Designing an antibody Fv against a Xanthomonadaceae peptidase inhibitor I78 family protein

Target sequence: MLSGCISSVGPRVSGSGRCSDESLHWAVGQPANEENMRRISRESGAGLVNPIGPDRSVQKDHRDDRLRVFIDANNVIQAARCE

Starting Fv: VH: QVQLPESGPRLVKPSETLSLTCSVSGESVSNRNIYWTWIRQHPGKGLEWIGNILYEYLTKYSPSLKTRLTISIDTSKNQFYLRLNSATAADTAVYYCARYIEVVDSSGNYVDLMDVWGQGTTVTVSS VL: DIVMTQSPLSLPVTPGEPASISCRSSQSLLDRSGNNYLDWYLQKPGQSPQLLIYLASNRFSGVPDRFSGSGSGTYFTLKISRVEAEDVGVYYCMQARRLPLTFGQGTKVEIK

Backbone model:
Amino acid sequence: MLSGCISSVGPRVSGSGRCSDESLHWAVGQPANEENMRRISRESGAGLVNPIGPDRSVQKDHRDDRLRVFIDANNVIQAARCE
Amino acid sequence: QVQLPESGPRLVKPSETLSLTCSVSGESVSNRNIYWTWIRQHPGKGLEWIGNILYEYLTKYSPSLKTRLTISIDTSKNQFYLRLNSATAADTAVYYCARYIEVVDSSGNYVDLMDVWGQGTTVTVSS
Amino acid sequence: DIVMTQSPLSLPVTPGEPASISCRSSQSLLDRSGNNYLDWYLQKPGQSPQLLIYLASNRFSGVPDRFSGSGSGTYFTLKISRVEAEDVGVYYCMQARRLPLTFGQGTKVEIK
Repeated sequence: MLSGCISSVGPRVSGSGRCSDESLHWAVGQPANEENMRRISRESGAGLVNPIGPDRSVQKDHRDDRLRVFIDANNVIQAARCE
Repeated sequence: QVQLPESGPRLVKPSETLSLTCSVSGESVSNRNIYWTWIRQHPGKGLEWIGNILYEYLTKYSPSLKTRLTISIDTSKNQFYLRLNSATAADTAVYYCARYIEVVDSSGNYVDLMDVWGQGTTVTVSS
Repeated sequence: DIVMTQSPLSLPVTPGEPASISCRSSQSLLDRSGNNYLDWYLQKPGQSPQLLIYLASNRFSGVPDRFSGSGSGTYFTLKISRVEAEDVGVYYCMQARRLPLTFGQGTKVEIK
């Protein structure tokens, strides 16, 4: 590791980006705060992480590198899906 | 109207840190539909995506730069920043900020567009 | 990383004539939903890039209909049906299929 300083910003996996949502059930019911969103991003391996608010419809497209995180009006995660 | 002027030093010495600011007007840097993006344009080589940030903490970095790169947001100033440590001559470029925004097109589909760019700021890394 | 290759790199044009630029990707930009994640930009002299075409064939708001995009998978074309003087500049394709986002080398269009 070439970083010479202690940082709160952890390393990111890039390039492969393939999304997995198999281990994300823990996130449902949790607040969409920084700690949880960083964890969900890391655990999914996704290249893209898109928060989706309560009044948004989603496009029917599909990306194998994208995690959509559905968040209600109280900033609570309702679902996290690779789509 | 959204505007994204870039600012920062035009000359950086090798091994020092390149630091740039994008001042955002007409839009909140906290908008969850926007990846705030840095792109650079090398002399004679065209455009290179550097990285982006959504909200204050969802960062994605170019693999070639990630060990030296930090992108951050200051919501009170409505600005986002680029820090690139250990600058070399290869970092000489015009640096742009841009918004990568999810919008609804005329067919009702959500699409991601890089529709607004700053004017660019030239940074030279030279002794 | 997905490598984007443009052709030609320089394209002298006569106003009123058609122009065509190609872009090839090292990997398919088509997903299973039928979208091709390929965008086109124009950078006019002294300006920042501006979006022209998204998802291979859709014109961005305000872009004249003389611009059209086509192609799928690994090969894409931007066409200008009748070049105008204001169309000079450097045209870039960009793939948005995978991070990092990557651009072609650019095609400089100029009046001959």

Residues are numbered sequentially along each chain, without an antibody numbering scheme. Binder residues are marked VH or VL, and all others belong to the target. All structures and binding effects here came from prediction, with no laboratory measurement.

The site spanned a helix bearing target E34, M37, R38 and S41, the adjoining A46 to P51 stretch, and a polar loop from R56 to D64. VH faced the helix and the start of the loop, VL faced its end, and both reached the stretch between. Each variant was compared with the template, the best design so far.

1. The first variant was VH N33->Y + VH V111->F + VL A96->K. VH N33 had hydrogen-bonded to target R56, VL A96 had bonded to R63 through its backbone, and VH V111 had no steady contact. Predicted affinity held, and the template stayed. The tyrosine packed on R56 and bonded to the G53 backbone, but VH Y110 lost its S57 and V58 contacts, so gains and losses may have cancelled.

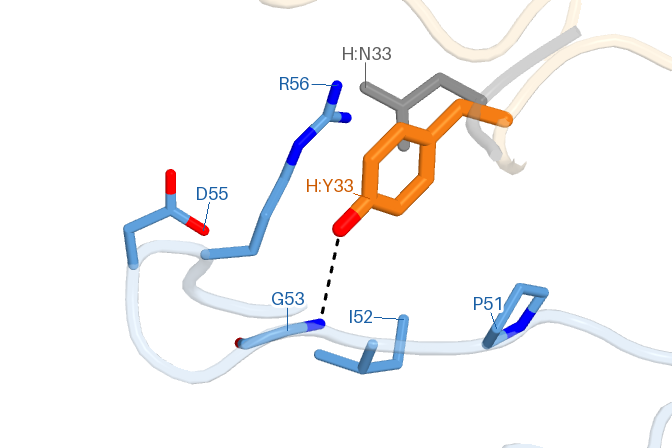
VH N33->Y near target G53 and R56, with the old side chain gray, the new one orange and target residues blue. Each close-up shows one of several predicted models, with close polar atoms joined by dashes; the text follows the consensus of the predictions, so the two can differ.

2. Next came VH Y61->P + VH Y110->L + VL L99->F. VH Y61 had grazed target R12, VH Y110 had packed and hydrogen-bonded along R56 to Q59, and VL L99 had rested on G47 and L48. Bearing these mutations, the binder was predicted to bind less strongly. No reliable pose emerged. Losing the well-connected VH Y110 ring was one plausible cause.

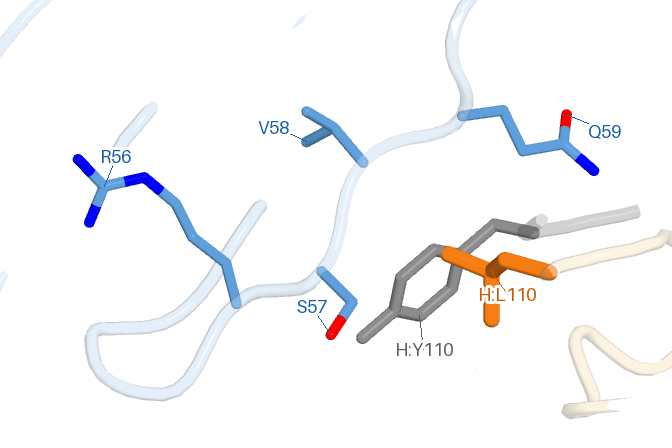
VH Y110->L beside target R56 to Q59.

3. VH Y61->S + VL R98->E + VL L99->V revisited two of those positions and replaced an arginine paired with target D64. In the computational screen, this weakened binding. The pose was uncertain, though a glutamate facing D64 could have turned attraction into repulsion.

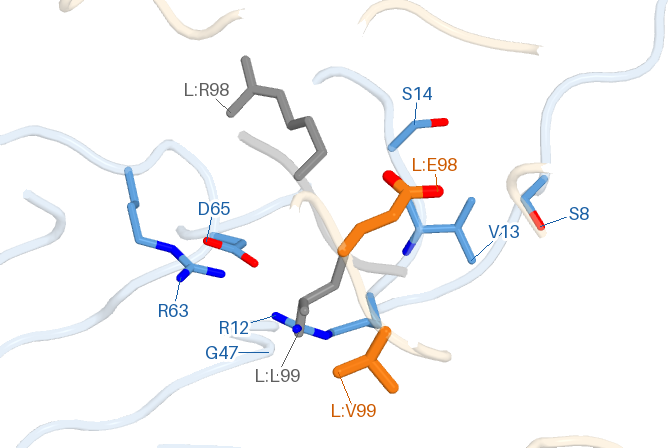
VL L99->V and VL R98->E near target G47, R63 and D65.

4. In VH R32->S + VH K60->W + VH I101->E, the arginine had bonded to target N75, the lysine had bonded to S41 and the A46 backbone, and the isoleucine had no steady partner. Predicted binding improved, making this the template. The pose shifted, and the tryptophan kept the A46 bond while covering G47 and V49. A broad ring probably suited this small, nonpolar patch, although its contribution was not isolated.

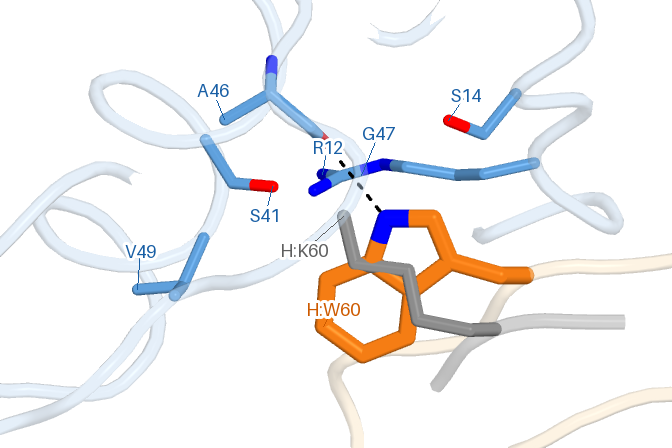
VH K60->W near target S41, A46, G47 and V49.

5. VH L58->D + VH V104->I + VL S33->N replaced a leucine lying on target R38 and V49, a valine without steady contacts, and a serine touching D61 and bonded to the H62 backbone. As a result, predicted affinity fell sharply. The complex could not be modelled confidently, but burying a charge against V49 would likely be costly.

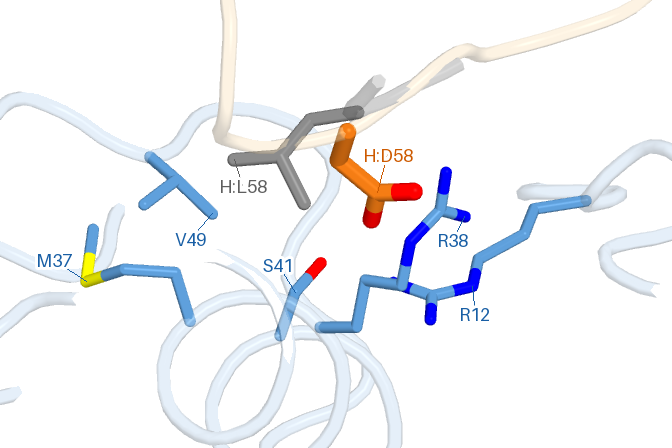
VH L58->D near target R38 and V49, with the variant laid onto the earlier pose.

6. Before VH Y55->D + VH Y61->P + VL D31->F, VH Y55 had packed on target P51, VH Y61 had made a backbone bond with R12, and VL D31 had brushed H62 and R63. The mutated binder was predicted to bind far less strongly, with no dependable pose. Proline lacks a backbone NH and may have disrupted the R12 pairing.

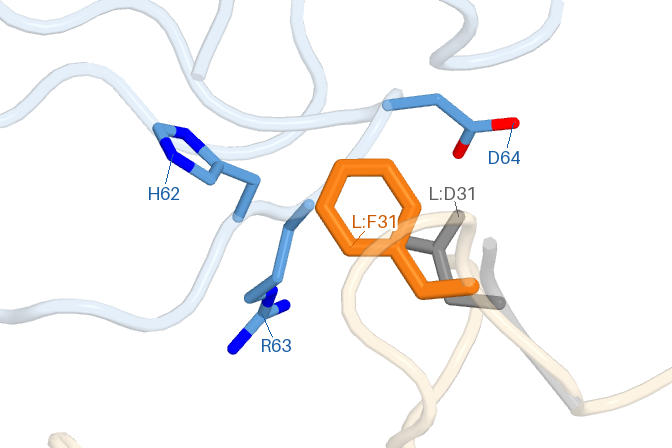
VL D31->F near target H62, R63 and D64.

7. VH Y57->H alone changed a ring packed against target E34, M37 and R38. The screen predicted much weaker binding. No trustworthy pose remained, and the smaller, more polar histidine presumably covered this helix face poorly.

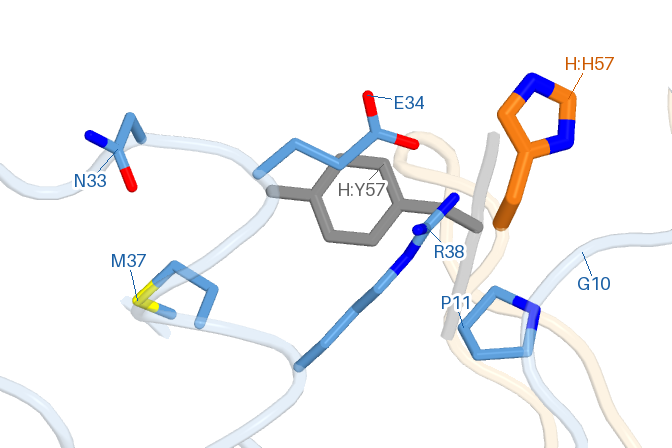
VH Y57->H beside target E34, M37 and R38.

8. VH Y55->L + VH L58->I + VH D112->T altered residues packing on target P51, packing on R38 and V49, and grazing L48 and N50, respectively. Binding improved in the prediction, and this became the template. The new side chains touched little, while VH L54 settled on V49 and VH E102 switched its salt bridge from R56 to R66. Removing a charge beside L48 may have helped, but the contacts did not single out a cause.

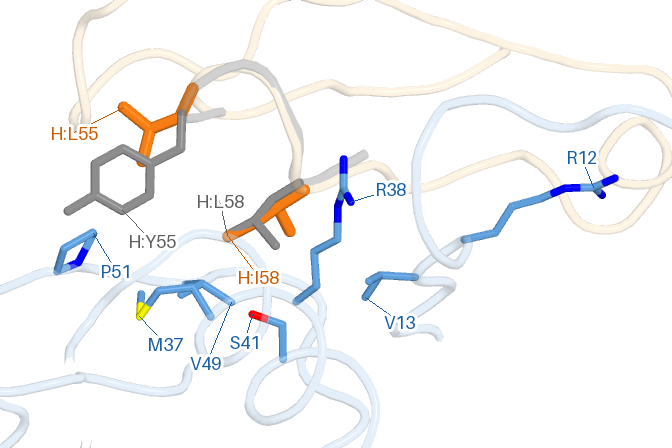
VH L58->I and VH Y55->L near target M37, V49 and P51.

9. With VH T59->E + VL R32->S, a threonine skimming target P11 and an arginine bonded to H62 were replaced. Predicted affinity held, leaving the template in place. The serine barely reached H62, so that bond seemed dispensable, or was offset as VH E102 regained R56.

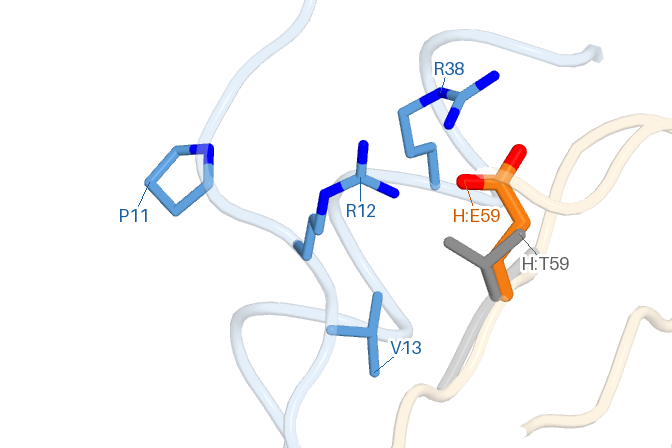
VH T59->E near target P11, R12 and R38.

10. VH Y57->W + VL R32->W + VL P100->A changed the ring on the target helix, the partner of H62, and a proline with no steady contact. Carrying these, the binder was predicted to bind far more weakly and had no confident placement. Together with the histidine result, this suggested a close fit for tyrosine, though either tryptophan could have interfered.

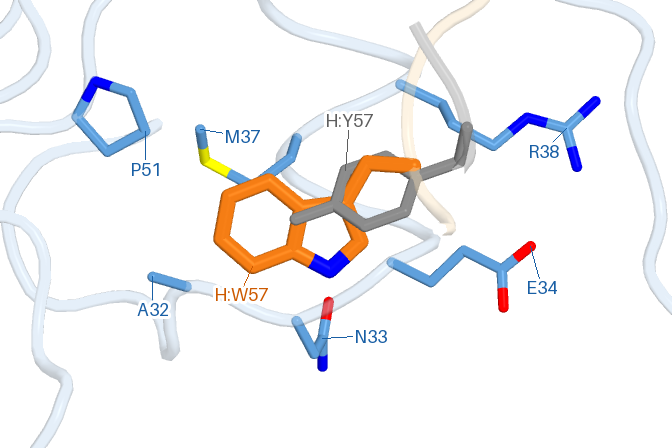
VH Y57->W beside target E34, M37 and R38.

11. In VH S32->T + VL R98->K, the serine had packed on target P51, and the arginine had paired with D64 and touched D65. The screen predicted weaker binding. The threonine bonded to R56, but the lysine lost the salt bridge, suggesting that arginine's reach and shape mattered beyond its charge.

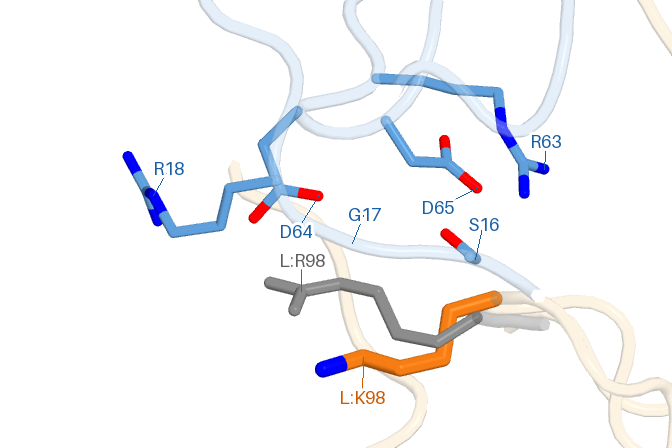
VL R98->K near target S16, D64 and D65.

12. VH N33->I changed a residue that by now had no steady target contact. Modelled binding held, and the template was retained. Isoleucine also found no partner, which probably explained the indifference.

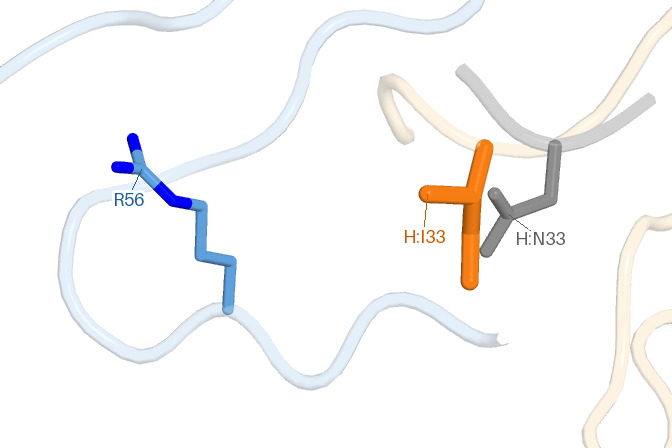
VH N33->I near target R56.

13. VH L54->I + VL L99->Y replaced leucines resting on target V49 and G47, respectively. As a result, predicted affinity dropped steeply. The isoleucine barely met V49, while the tyrosine still lay on G47. Looser packing may have contributed, but these modest changes did not explain so large a loss.

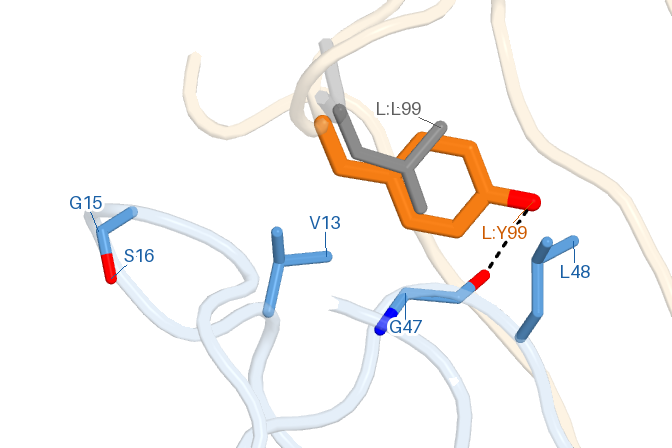
VL L99->Y near target G47 and L48.

14. VH N33->Y returned, now alone, at a position still lacking steady contacts. With this mutation, the binder was predicted to bind more strongly and became the template. The ring packed on target R56, apparently reaching where isoleucine could not. Its earlier, neutral appearance had involved another template and two companion mutations.

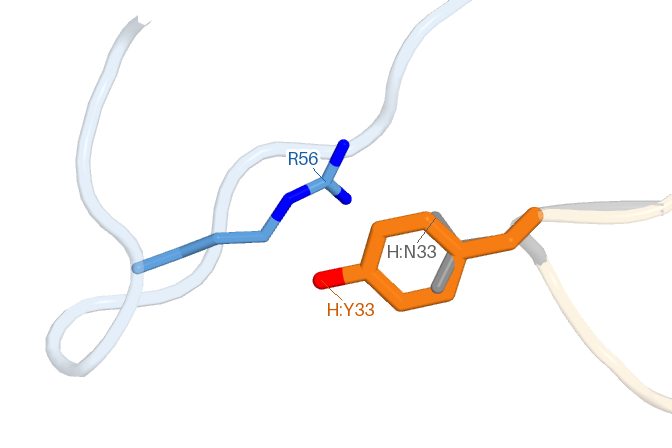
VH N33->Y beside target R56, with the old binder laid onto the new pose.

15. VH S32->L + VH L54->F + VL S33->D altered residues packed on target P51, V49 and D61, respectively. Computationally, binding weakened greatly. The phenylalanine moved to P51 and the aspartate sat close to D61, so lost V49 packing and charge repulsion were both plausible causes.

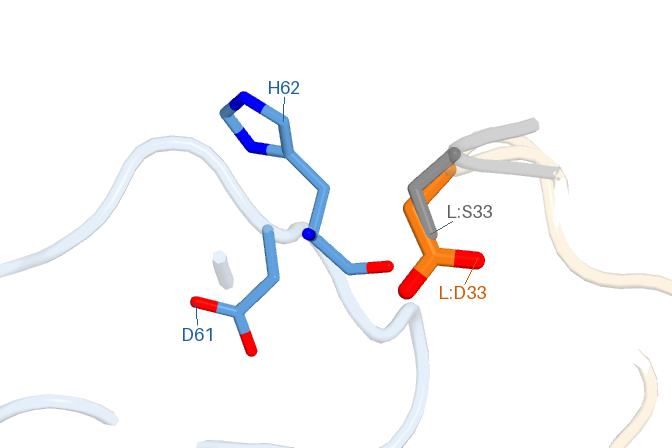
VL S33->D beside target D61 and H62.

16. In VH S106->D + VL A96->K, the serine had no steady contact and the alanine's backbone had bonded to target R63. Predicted binding improved greatly, giving a new template. The aspartate found no steady partner and the lysine only grazed R63 and D65, but the pose shifted, with VH S32 bonding to R56 and VH I58 packing on V49. The benefit was probably indirect, and neither mutation could be credited alone.

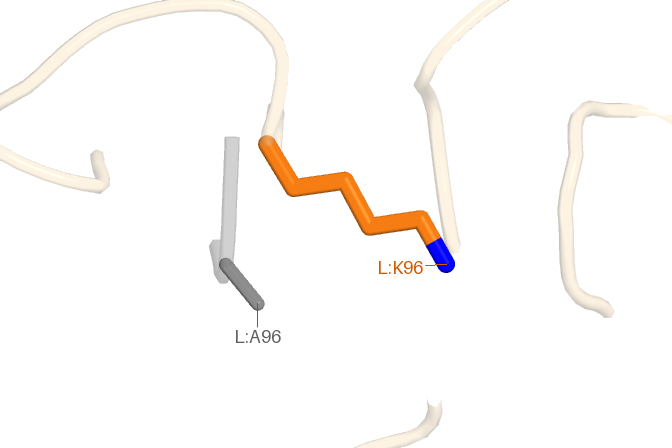
VL A96->K, with no target residue close enough to be drawn.

17. VH L55->V + VL R98->K replaced a leucine skimming target P51 and an arginine that packed on S16 and R18 and paired with D64. Predicted affinity decreased sharply, and the pose became unreliable. This second loss involving lysine again pointed to VL R98, without isolating it.

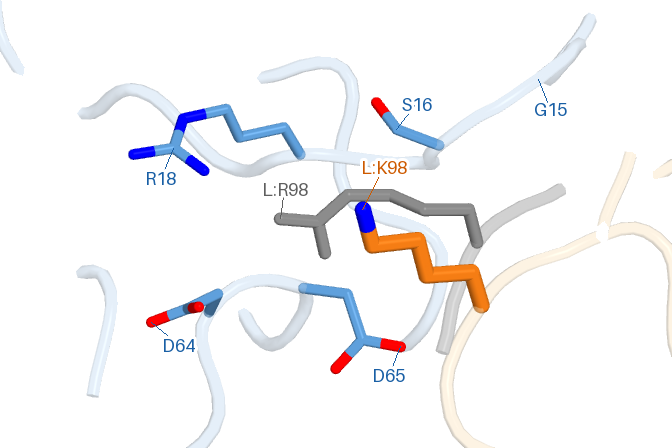
VL R98->K near target S16, R18 and D64.

18. VH L55->M + VH W60->V + VL D31->E changed two lightly touching residues and the tryptophan over target A46, G47 and V49. This binder was predicted to bind much less strongly. No credible pose emerged, though valine could supply neither the ring's coverage nor its hydrogen bond.

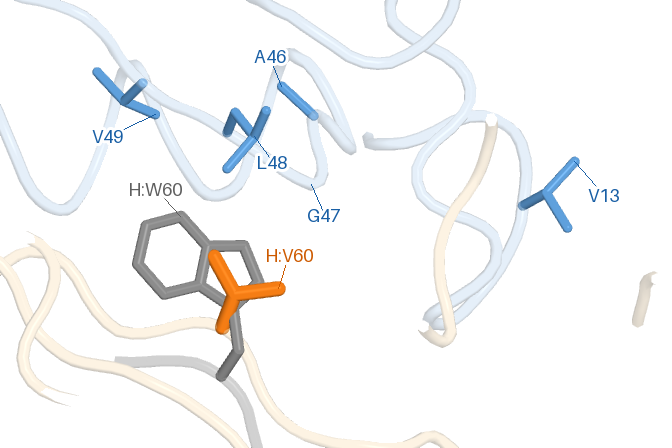
VH W60->V near target A46, G47 and V49.

The best design was variant 16, which also carried the mutations of variants 4, 8 and 14. It had a confidently modelled interface and was predicted to bind far better than the start.

Final Fv: VH: QVQLPESGPRLVKPSETLSLTCSVSGESVSNSYIYWTWIRQHPGKGLEWIGNILLEYITWYSPSLKTRLTISIDTSKNQFYLRLNSATAADTAVYYCARYEEVVDDSGNYVTLMDVWGQGTTVTVSS VL: DIVMTQSPLSLPVTPGEPASISCRSSQSLLDRSGNNYLDWYLQKPGQSPQLLIYLASNRFSGVPDRFSGSGSGTYFTLKISRVEAEDVGVYYCMQKRRLPLTFGQGTKVEIK

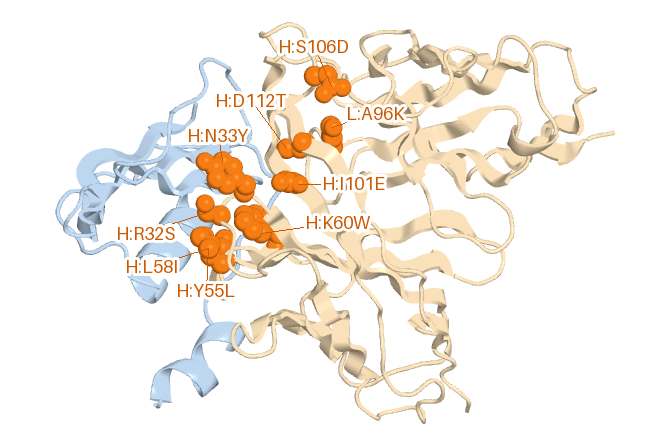
The final complex, with the target pale blue, the binder pale orange and side chains differing from the start as orange spheres.

The predictions favored nonpolar cover for target G47 to V49, supplied by VH W60, VH L54, VH I58 and VL L99, with VH Y35 bonding to the V49 backbone. They favored tyrosine at VH 57 against the helix and at VH 33 against R56, the clearest single-mutation lessons. Around the polar loop, they favored keeping VH Y110 at R56 and Q59, an acid at VH 102 for R66, and arginines at VL 97 and 98 for D64.

They disfavored histidine at VH 57. On the weaker evidence of combined mutations, they also argued against tryptophan there, shrinking VH W60, proline at VH 61, lysine at VL 98, replacing VH L54 or VL L99, and new acids facing target V49, D61 or D64.